The site on RelE, an addiction module toxin from Methanosarcina, poses a problem of mixed chemistry. Aromatic and aliphatic side chains from helices and strands lie among lysines and aspartates, so a binder has to cover a greasy surface without leaving the neighbouring charges stripped of water and unpaired.

The target sequence, which may be one domain of the protein: MTDAYDLIFSDAFISSVKRIQKKDKKLYDSIKHKASEIVNNPYRYKNLRYDMSGLSRVHIGHFVLSFSIDEDTKTVTFEDFEHHDNAY

The starting nanobody: EVQLQESGGGLVQAGGSLRLSCAASGRGLDWYDMGWFRQAPGKEREFVAEISWDGRSTYYADSVKGRFTISRDNAKNTVYLQMNSLKPEDTAVYYCAAKLLGTSRYKYWGQGTQVTVSS

Predicted starting complex, target first:
């Protein structure tokens, strides 16, 4: 059994989800559950189309979570959380 | 990453009460299941109590059921262990720990606080 990756939040991610935490608890809780899925297997979502920035992306409702993986440290960094129309 | 610091330990007479606190920094606790563990000298570390990330589920070791209560205040980024009816057998270093919801292993640990129960 592989240990879950460590999880780090960028400042951009923190700023984006603060408003969601206050206004949409269901969406905020969905982000938390997706986080557990990602850190348990961050490569599960690589079939989503990468852009050239090296980020992985996953959809949560009408939003996109962007994250990076550092395999040397076994760390996932949540980089941004944006509405779908603004993320592509 | 979350950093945890316990406080509230000390010396107490048997039958007394003590409340431990675990303050978190770096990240909010509302993403974490939180636990308390303890280790007496010469013994393996043992589970004491756990509270889920949303506060809806709690679990206790048989040896502390009915006497200890775990709680959390996510607004204060703090987890508590209320210890009542203390026994000399409860003497240990108590550790606060966190695991990300949906994962199986506690990865983040405090440095511990000593609880000593005199008879």
């Amino acid at each position: 059994m592989t240990d879950a990756y460590d999880l780090i939040f960028s400042d951009a991610f923190i700023s984006s989800v603060k408003r969601i935490q206050k206004k949409d608890k269901k969406l905020y809780d969905s982000i938390k559950h997706k986080a557990s899925e990602i850190v348990n297997n961050p490569y599960r979502y690589k079939n989503l189309r990468y852009d050239m920035s090296g980020l992985s992306r996953v959809h949560i409702g009408h939003f996109v979570l962007s994250f990076s993986i550092d395999e040397d440290t076994k760390t996932v960094t949540f980089e941004d959380f944006e509405h779908h129309d603004n993320a592509y | 990453e979350v950093q945890l610091q316990e406080s509230g330990g000390g010396l107490v007479q048997a039958g007394g009460s003590l409340r431990l606190s675990c303050a978190a920094s770096g990240r909010g606790l509302d993403w974490y299941d939180m636990g308390w563990f303890r280790q007496a000298p010469g013994k393996e570390r043992e589970f004491v109590a756990e509270i889920s990330w949303d506060g809806r589920s709690t679990y206790y070791a048989d040896s502390v059921k009915g006497r200890f209560t775990i709680s959390r205040d996510n607004a204060k980024n703090t987890v508590y262990l209320q210890m009542n009816s203390l026994k000399p057998e409860d003497t240990a270093v108590y550790y606060c720990a966190a695991k990300l919801l949906g994962t199986s292993r506690y990865k983040y640990w405090g440095q511990g606080t000593q609880v000593t129960v005199s008879s």

All structures and outcomes here are computed rather than measured, with each substitution judged by how a prediction rates the interface. Numbering runs sequentially along each chain, not by an antibody scheme. Every step alters the binder and is compared with the parent, the best design so far.

## Step 1: L101V

Binder L101, in CDR3, rests against target K32. The predicted affinity conferred by L101V trails the parent's by a wide margin. The variant has no reliable pose, so there are no contacts to explain why so modest a change costs so much.

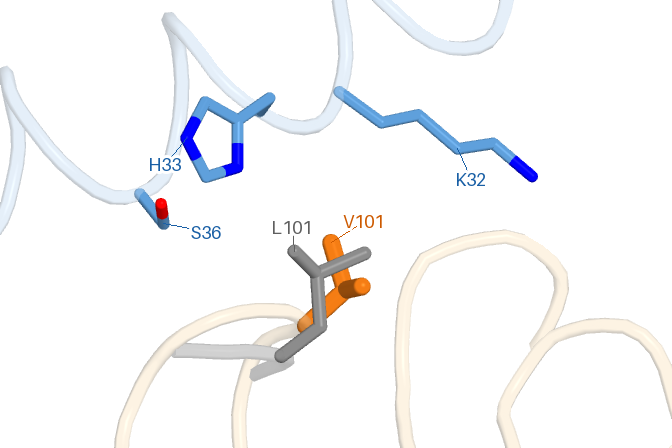
L101V beside target K32, H33 and S36, with the old side chain gray, the new one orange and target residues blue. These views use one predicted model apiece and draw its polar contacts as dashes; the text goes by what most predictions agree on, which may be fewer bonds.

## Step 2: L100Y

Next door, binder L100 lies against target L7 and V39. Computed against the parent, L100Y is negative for binding. The tyrosine keeps L7 but loses V39, and binder W31 loses target I31. A large ring with a hydroxyl probably fits this aliphatic patch poorly.

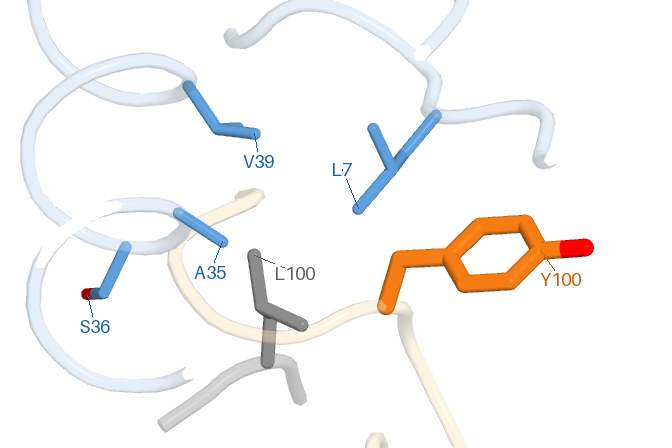
L100Y among target L7, A35, S36 and V39.

## Step 3: D30N and G102P

Binder D30, in CDR1, hydrogen-bonds to target Y28 and forms a salt bridge with target K32, while binder G102 makes a backbone hydrogen bond to target N40. Here D30N and G102P sharply lower predicted binding, leaving no dependable pose. Asparagine removes the charge and proline constrains the backbone; either could be responsible.

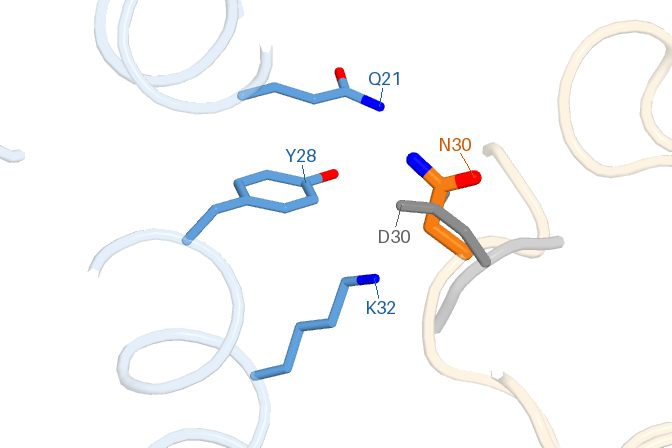
D30N laid onto the parent's pose, near target Q21, Y28 and K32.

## Step 4: W31R, S104G and R105K

Binder W31 nestles among target F9, F13, Y28, I31, K32 and A35, hydrogen-bonding to Y28. Binder S104 grazes target M1, and R105 pairs with target D3. In terms of binding, W31R, S104G and R105K are predicted to make the nanobody far inferior to the parent. No convincing pose emerges. A charge placed in the tryptophan's hydrophobic pocket is my main suspect, though it is not tested alone.

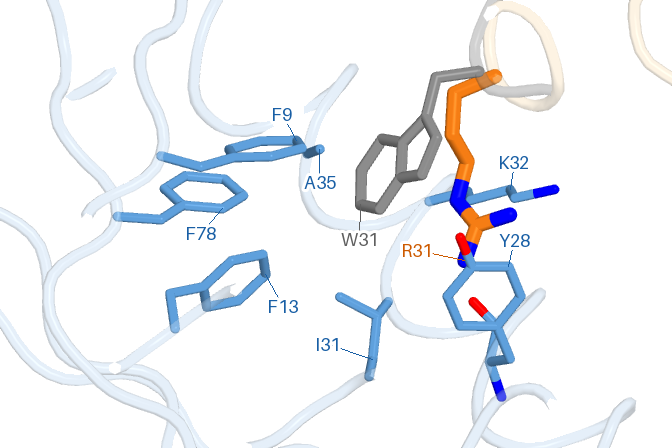
W31R laid onto the parent's pose, among target F9, F13, Y28, I31, K32 and A35.

## Step 5: G28L and M34F

Neither G28 nor M34, both in the binder's CDR1, makes steady contact with the target. In the G28L/M34F mutant, predicted binding is enhanced, and it becomes the parent. The pose shifts and the leucine reaches target F9, I14, V17 and K18, while F34 still has no steady partner. Binder R27 gains a salt bridge to target D11, and R105 switches from target D3 to D6. Covering more hydrophobic surface plausibly helps, although F34 could contribute by shaping the loop.

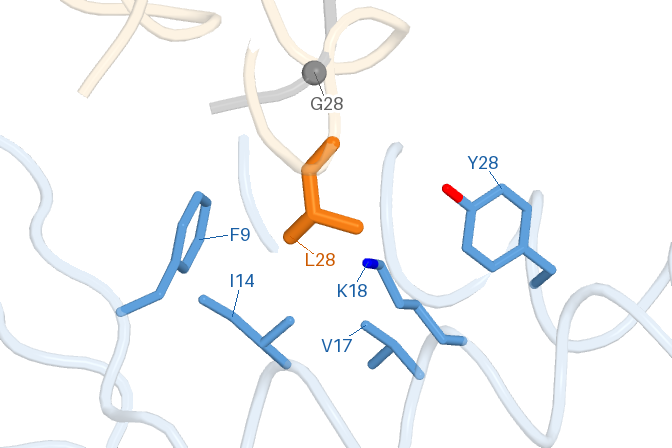
G28L with target F9, I14, V17, K18 and Y28.

## Step 6: R27K, D30H and G102K

Binder R27 now touches target D11 and I14, D30 holds target Y28 and K32, and G102 only brushes target A4, S36 and N40. With R27K, D30H and G102K introduced, the modelled affinity falls steeply. K27 keeps only target I14, and H30 scarcely reaches target K32. K102 meets target H33 and bonds through its backbone to N40, but that apparently cannot repay the lost salt bridges and the bond to target Y28.

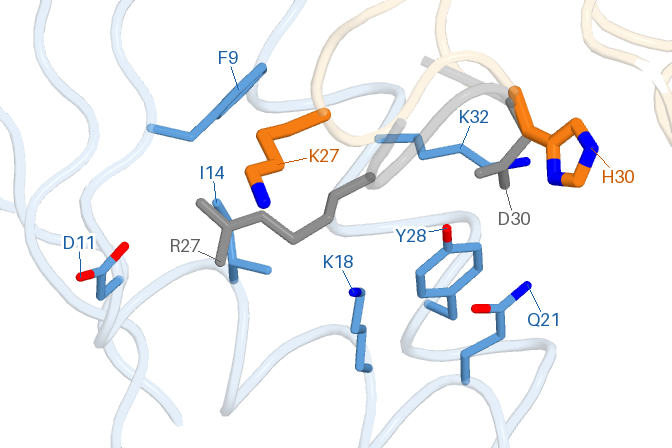
D30H and R27K near target D11, I14, Y28 and K32.

## Step 7: L28S and L101I

Binder L28 covers target F9, I14, V17 and K18, and L101 now sits on target A35 and S36. The expected affinity with L28S and L101I trails that of the parent. Serine retains only target F9, and isoleucine moves to target K32. A small polar residue probably serves the hydrophobic patch badly, but the isoleucine may share the blame.

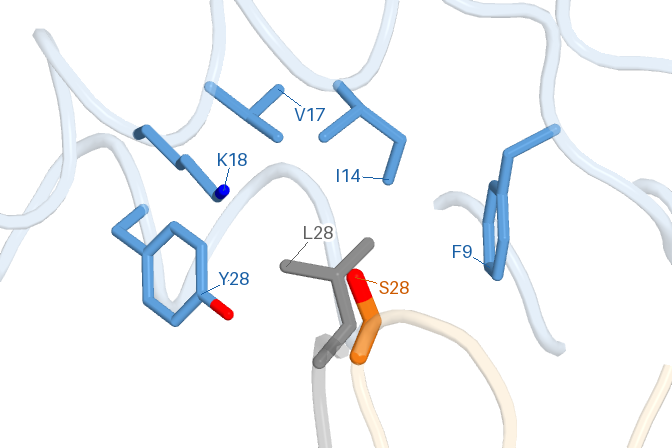
L28S with target F9, I14, V17, K18 and Y28.

## Step 8: W31G and R105Y

Binder W31 still fills its pocket around target F9, F13 and Y28, and R105 pairs with target D6. Computed against the parent, W31G with R105Y is strongly negative for binding. The binder can no longer be placed with confidence. Glycine would leave the pocket empty, which seems the likeliest cause, although a salt-bridging arginine goes too.

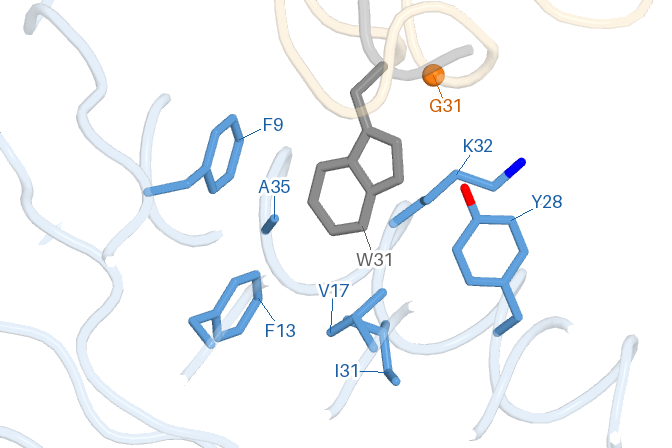
W31G among target F9, F13, Y28, I31, K32 and A35.

## Step 9: L101V

The substitution from step 1 returns, now in a parent whose L101 contacts target A35 and S36. Here L101V raises predicted binding and is carried forward. The valine leans on target K32 and makes a backbone hydrogen bond to S36. Binder R27 gains a bond to the backbone of target F9, and R105 returns to target D3. The two parents differ only by G28L and M34F, so the shifted pose may be what lets a shorter, branched side chain fit.

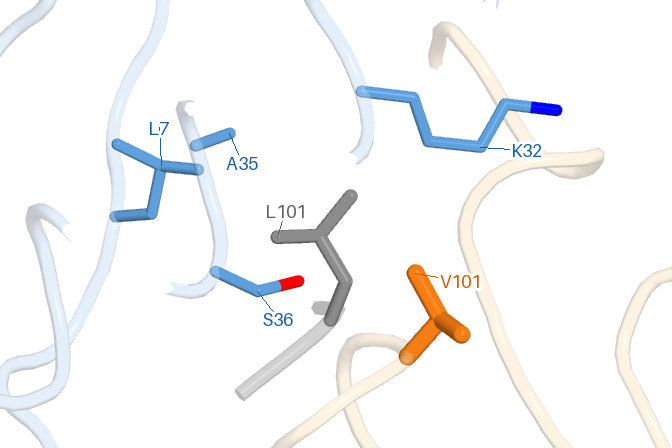
L101V with target L7, K32, A35 and S36.

## Step 10: R27I and L100M

Binder R27 engages target F9, D11 and I14, and L100 rests on target L7 and V39. For binding the target, R27I and L100M are expected to leave the design far inferior to the parent. Isoleucine merely skims target F9, methionine trades target V39 for A35 and S36, and binder L28 loses target I14. Both the arginine's missing polar bonds and the altered packing could matter.

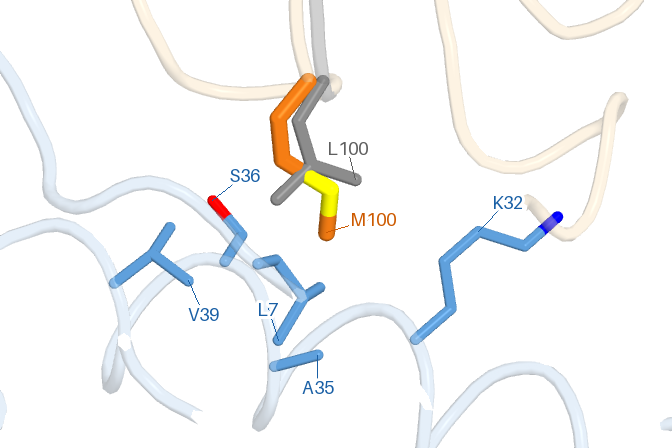
L100M with target L7, A35, S36 and V39.

## Step 11: Y32H, L100N and G102A

Binder Y32 lightly touches target F9, L100 covers target L7 and V39, and G102 bonds to target N40. In the Y32H/L100N/G102A mutant, modelled binding is diminished. Histidine has no steady contact, asparagine keeps only target L7, and alanine meets target A35 and V39 but loses the N40 bond. As in steps 2 and 10, position 100 lets go of V39, which suggests that leucine suits this spot particularly well.

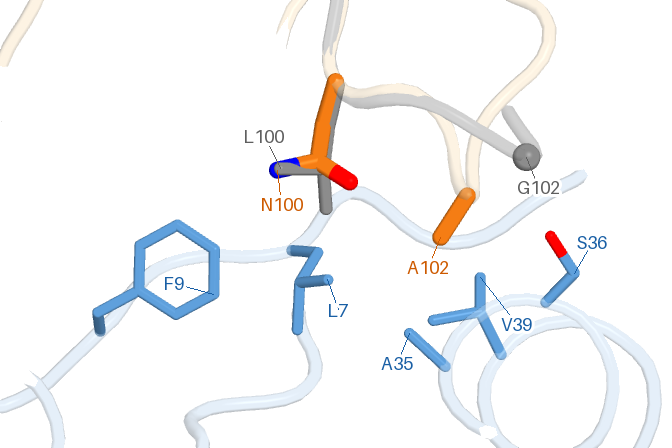
G102A and L100N near target L7, A35 and V39, with the parent laid onto the new pose.

## Step 12: D30N and G102E

Binder D30 grips target Y28 and K32, and G102 has its backbone bond to target N40. With D30N and G102E introduced, the predicted affinity falls. Asparagine preserves the hydrogen bond to Y28 but gives up K32. Glutamate keeps the N40 bond and adds one to target H33, and binder E1 reaches target L7 and F9. A loss despite these additions points toward the missing salt bridge, though replacing the glycine may also cost something.

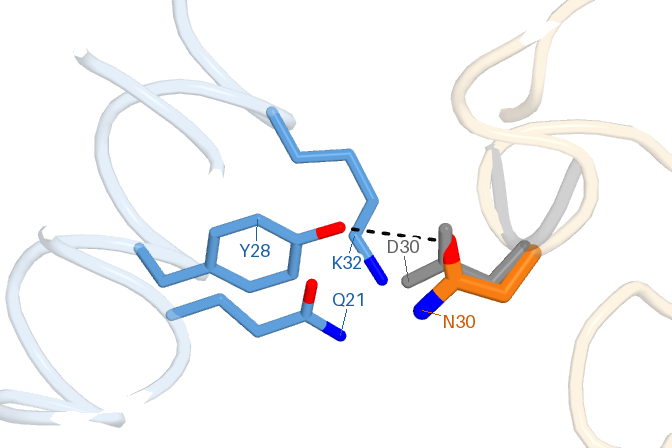
D30N beside target Q21, Y28 and K32.

## Step 13: L28F, R105N and Y108R

Binder L28 lies on target F9, I14 and V17, R105 pairs with target D3, and Y108 just reaches target L7. The computed affinity conferred by L28F, R105N and Y108R exceeds the parent's, and all three are kept. Phenylalanine adds target F13, K18 and Y28 to the leucine's contacts. N105 hydrogen-bonds to target D3 and the backbone of A4, and R108 takes over the salt bridge to target D6 from binder K107. Together these seem to outweigh a cost at binder R27, which loses its bonds to target F9 and D11 and approaches the like charge of K18.

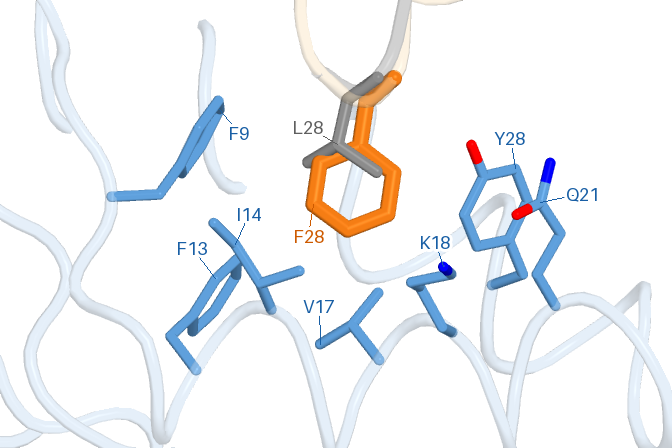
L28F among target F9, F13, I14, V17, K18 and Y28.

## Step 14: N105R

This substitution restores arginine at binder N105, which bonds to target D3 and A4. Computed against the parent, N105R is negative for binding. The arginine forms a salt bridge with D3 but lacks the bond to the A4 backbone. This isolates a benefit of asparagine, probably because its short amide can engage both partners.

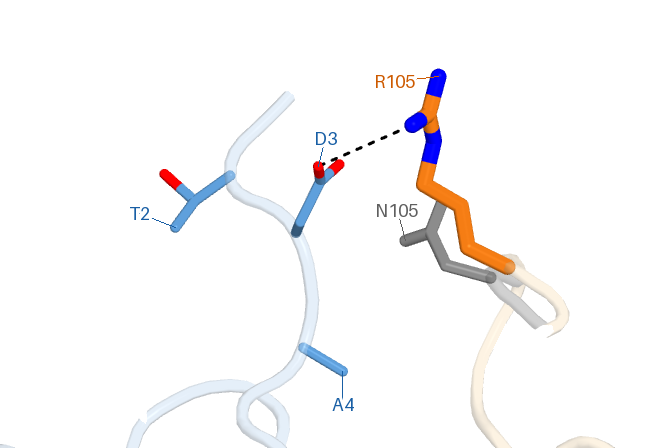
N105R beside target T2, D3 and A4.

## Step 15: F28V

Binder F28 spreads across target F9, F13, I14, V17, K18 and Y28. Here F28V keeps predicted binding about steady, and the parent is retained. Valine touches only target F9, but binder R27 regains its bonds to target F9 and D11 and escapes K18. The ring's broad packing and the arginine's polar bonds may be roughly an even trade.

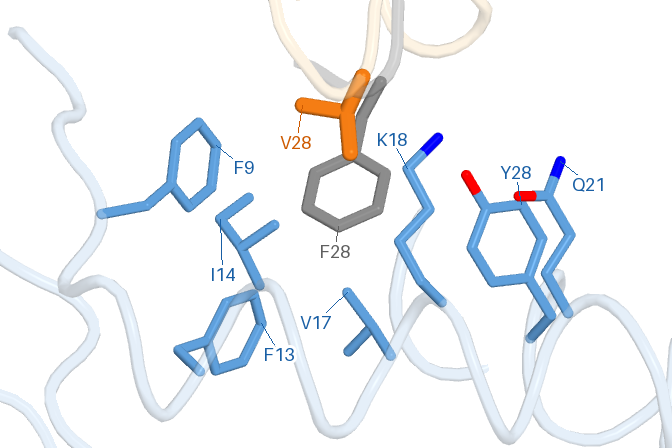
F28V among target F9, F13, I14, V17, K18 and Y28.

## Step 16: R27D, W31Y and L100H

Binder R27 lies on target I14 near K18, W31 occupies its pocket, and L100 contacts target L7, A35 and V39. In terms of predicted binding, R27D, W31Y and L100H make the design far inferior to the parent. Aspartate does form a salt bridge with target K18, but tyrosine loses target F13, I31 and the hydrogen bond to Y28, and histidine keeps only target L7. Poorer filling of two hydrophobic sites probably overwhelms any benefit from the charge pair.

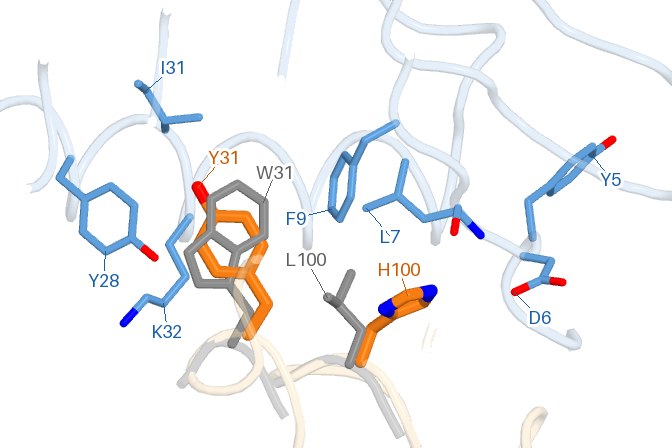
W31Y and L100H with target L7, F9, Y28, I31 and K32.

## What the target wants

The best design comes from step 13 and differs from the start by G28F, M34F, L101V, R105N and Y108R. Its interface is modelled with confidence, and it is predicted to bind far better than the starting nanobody.

Its sequence: EVQLQESGGGLVQAGGSLRLSCAASGRFLDWYDFGWFRQAPGKEREFVAEISWDGRSTYYADSVKGRFTISRDNAKNTVYLQMNSLKPEDTAVYYCAAKLVGTSNYKRWGQGTQVTVSS

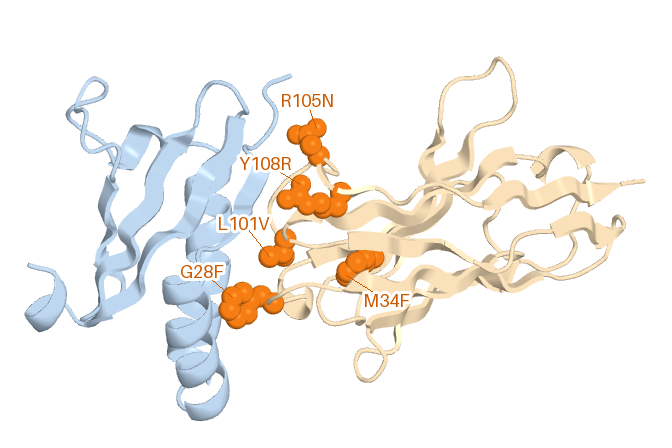
The final complex, with the target pale blue, the binder pale orange and side chains that differ from the start as orange spheres.

The predictions favor a hydrophobic centre built on binder W31, in the pocket lined by target F9, F13, Y28 and I31, and binder L100, across target L7 and V39. Every variant replacing either fares worse, though W31 is never changed alone. Binder position 28 appears to want a hydrophobic side chain, with valine serving about as well as phenylalanine. Valine is favored at 101, but only after the changes in CDR1.

Around that centre, the favored binder has D30 against target Y28 and K32, glycine at 102 beside target N40, and N105 against target D3 and A4, with a positive residue near target D6. Of these, only N105 is supported by a single substitution. The predictions argue against shrinking or charging position 31, putting polar or aromatic residues at 100, and removing the charge at 30. They also caution against assuming that an added salt bridge helps, or that a substitution behaves the same way in a different parent.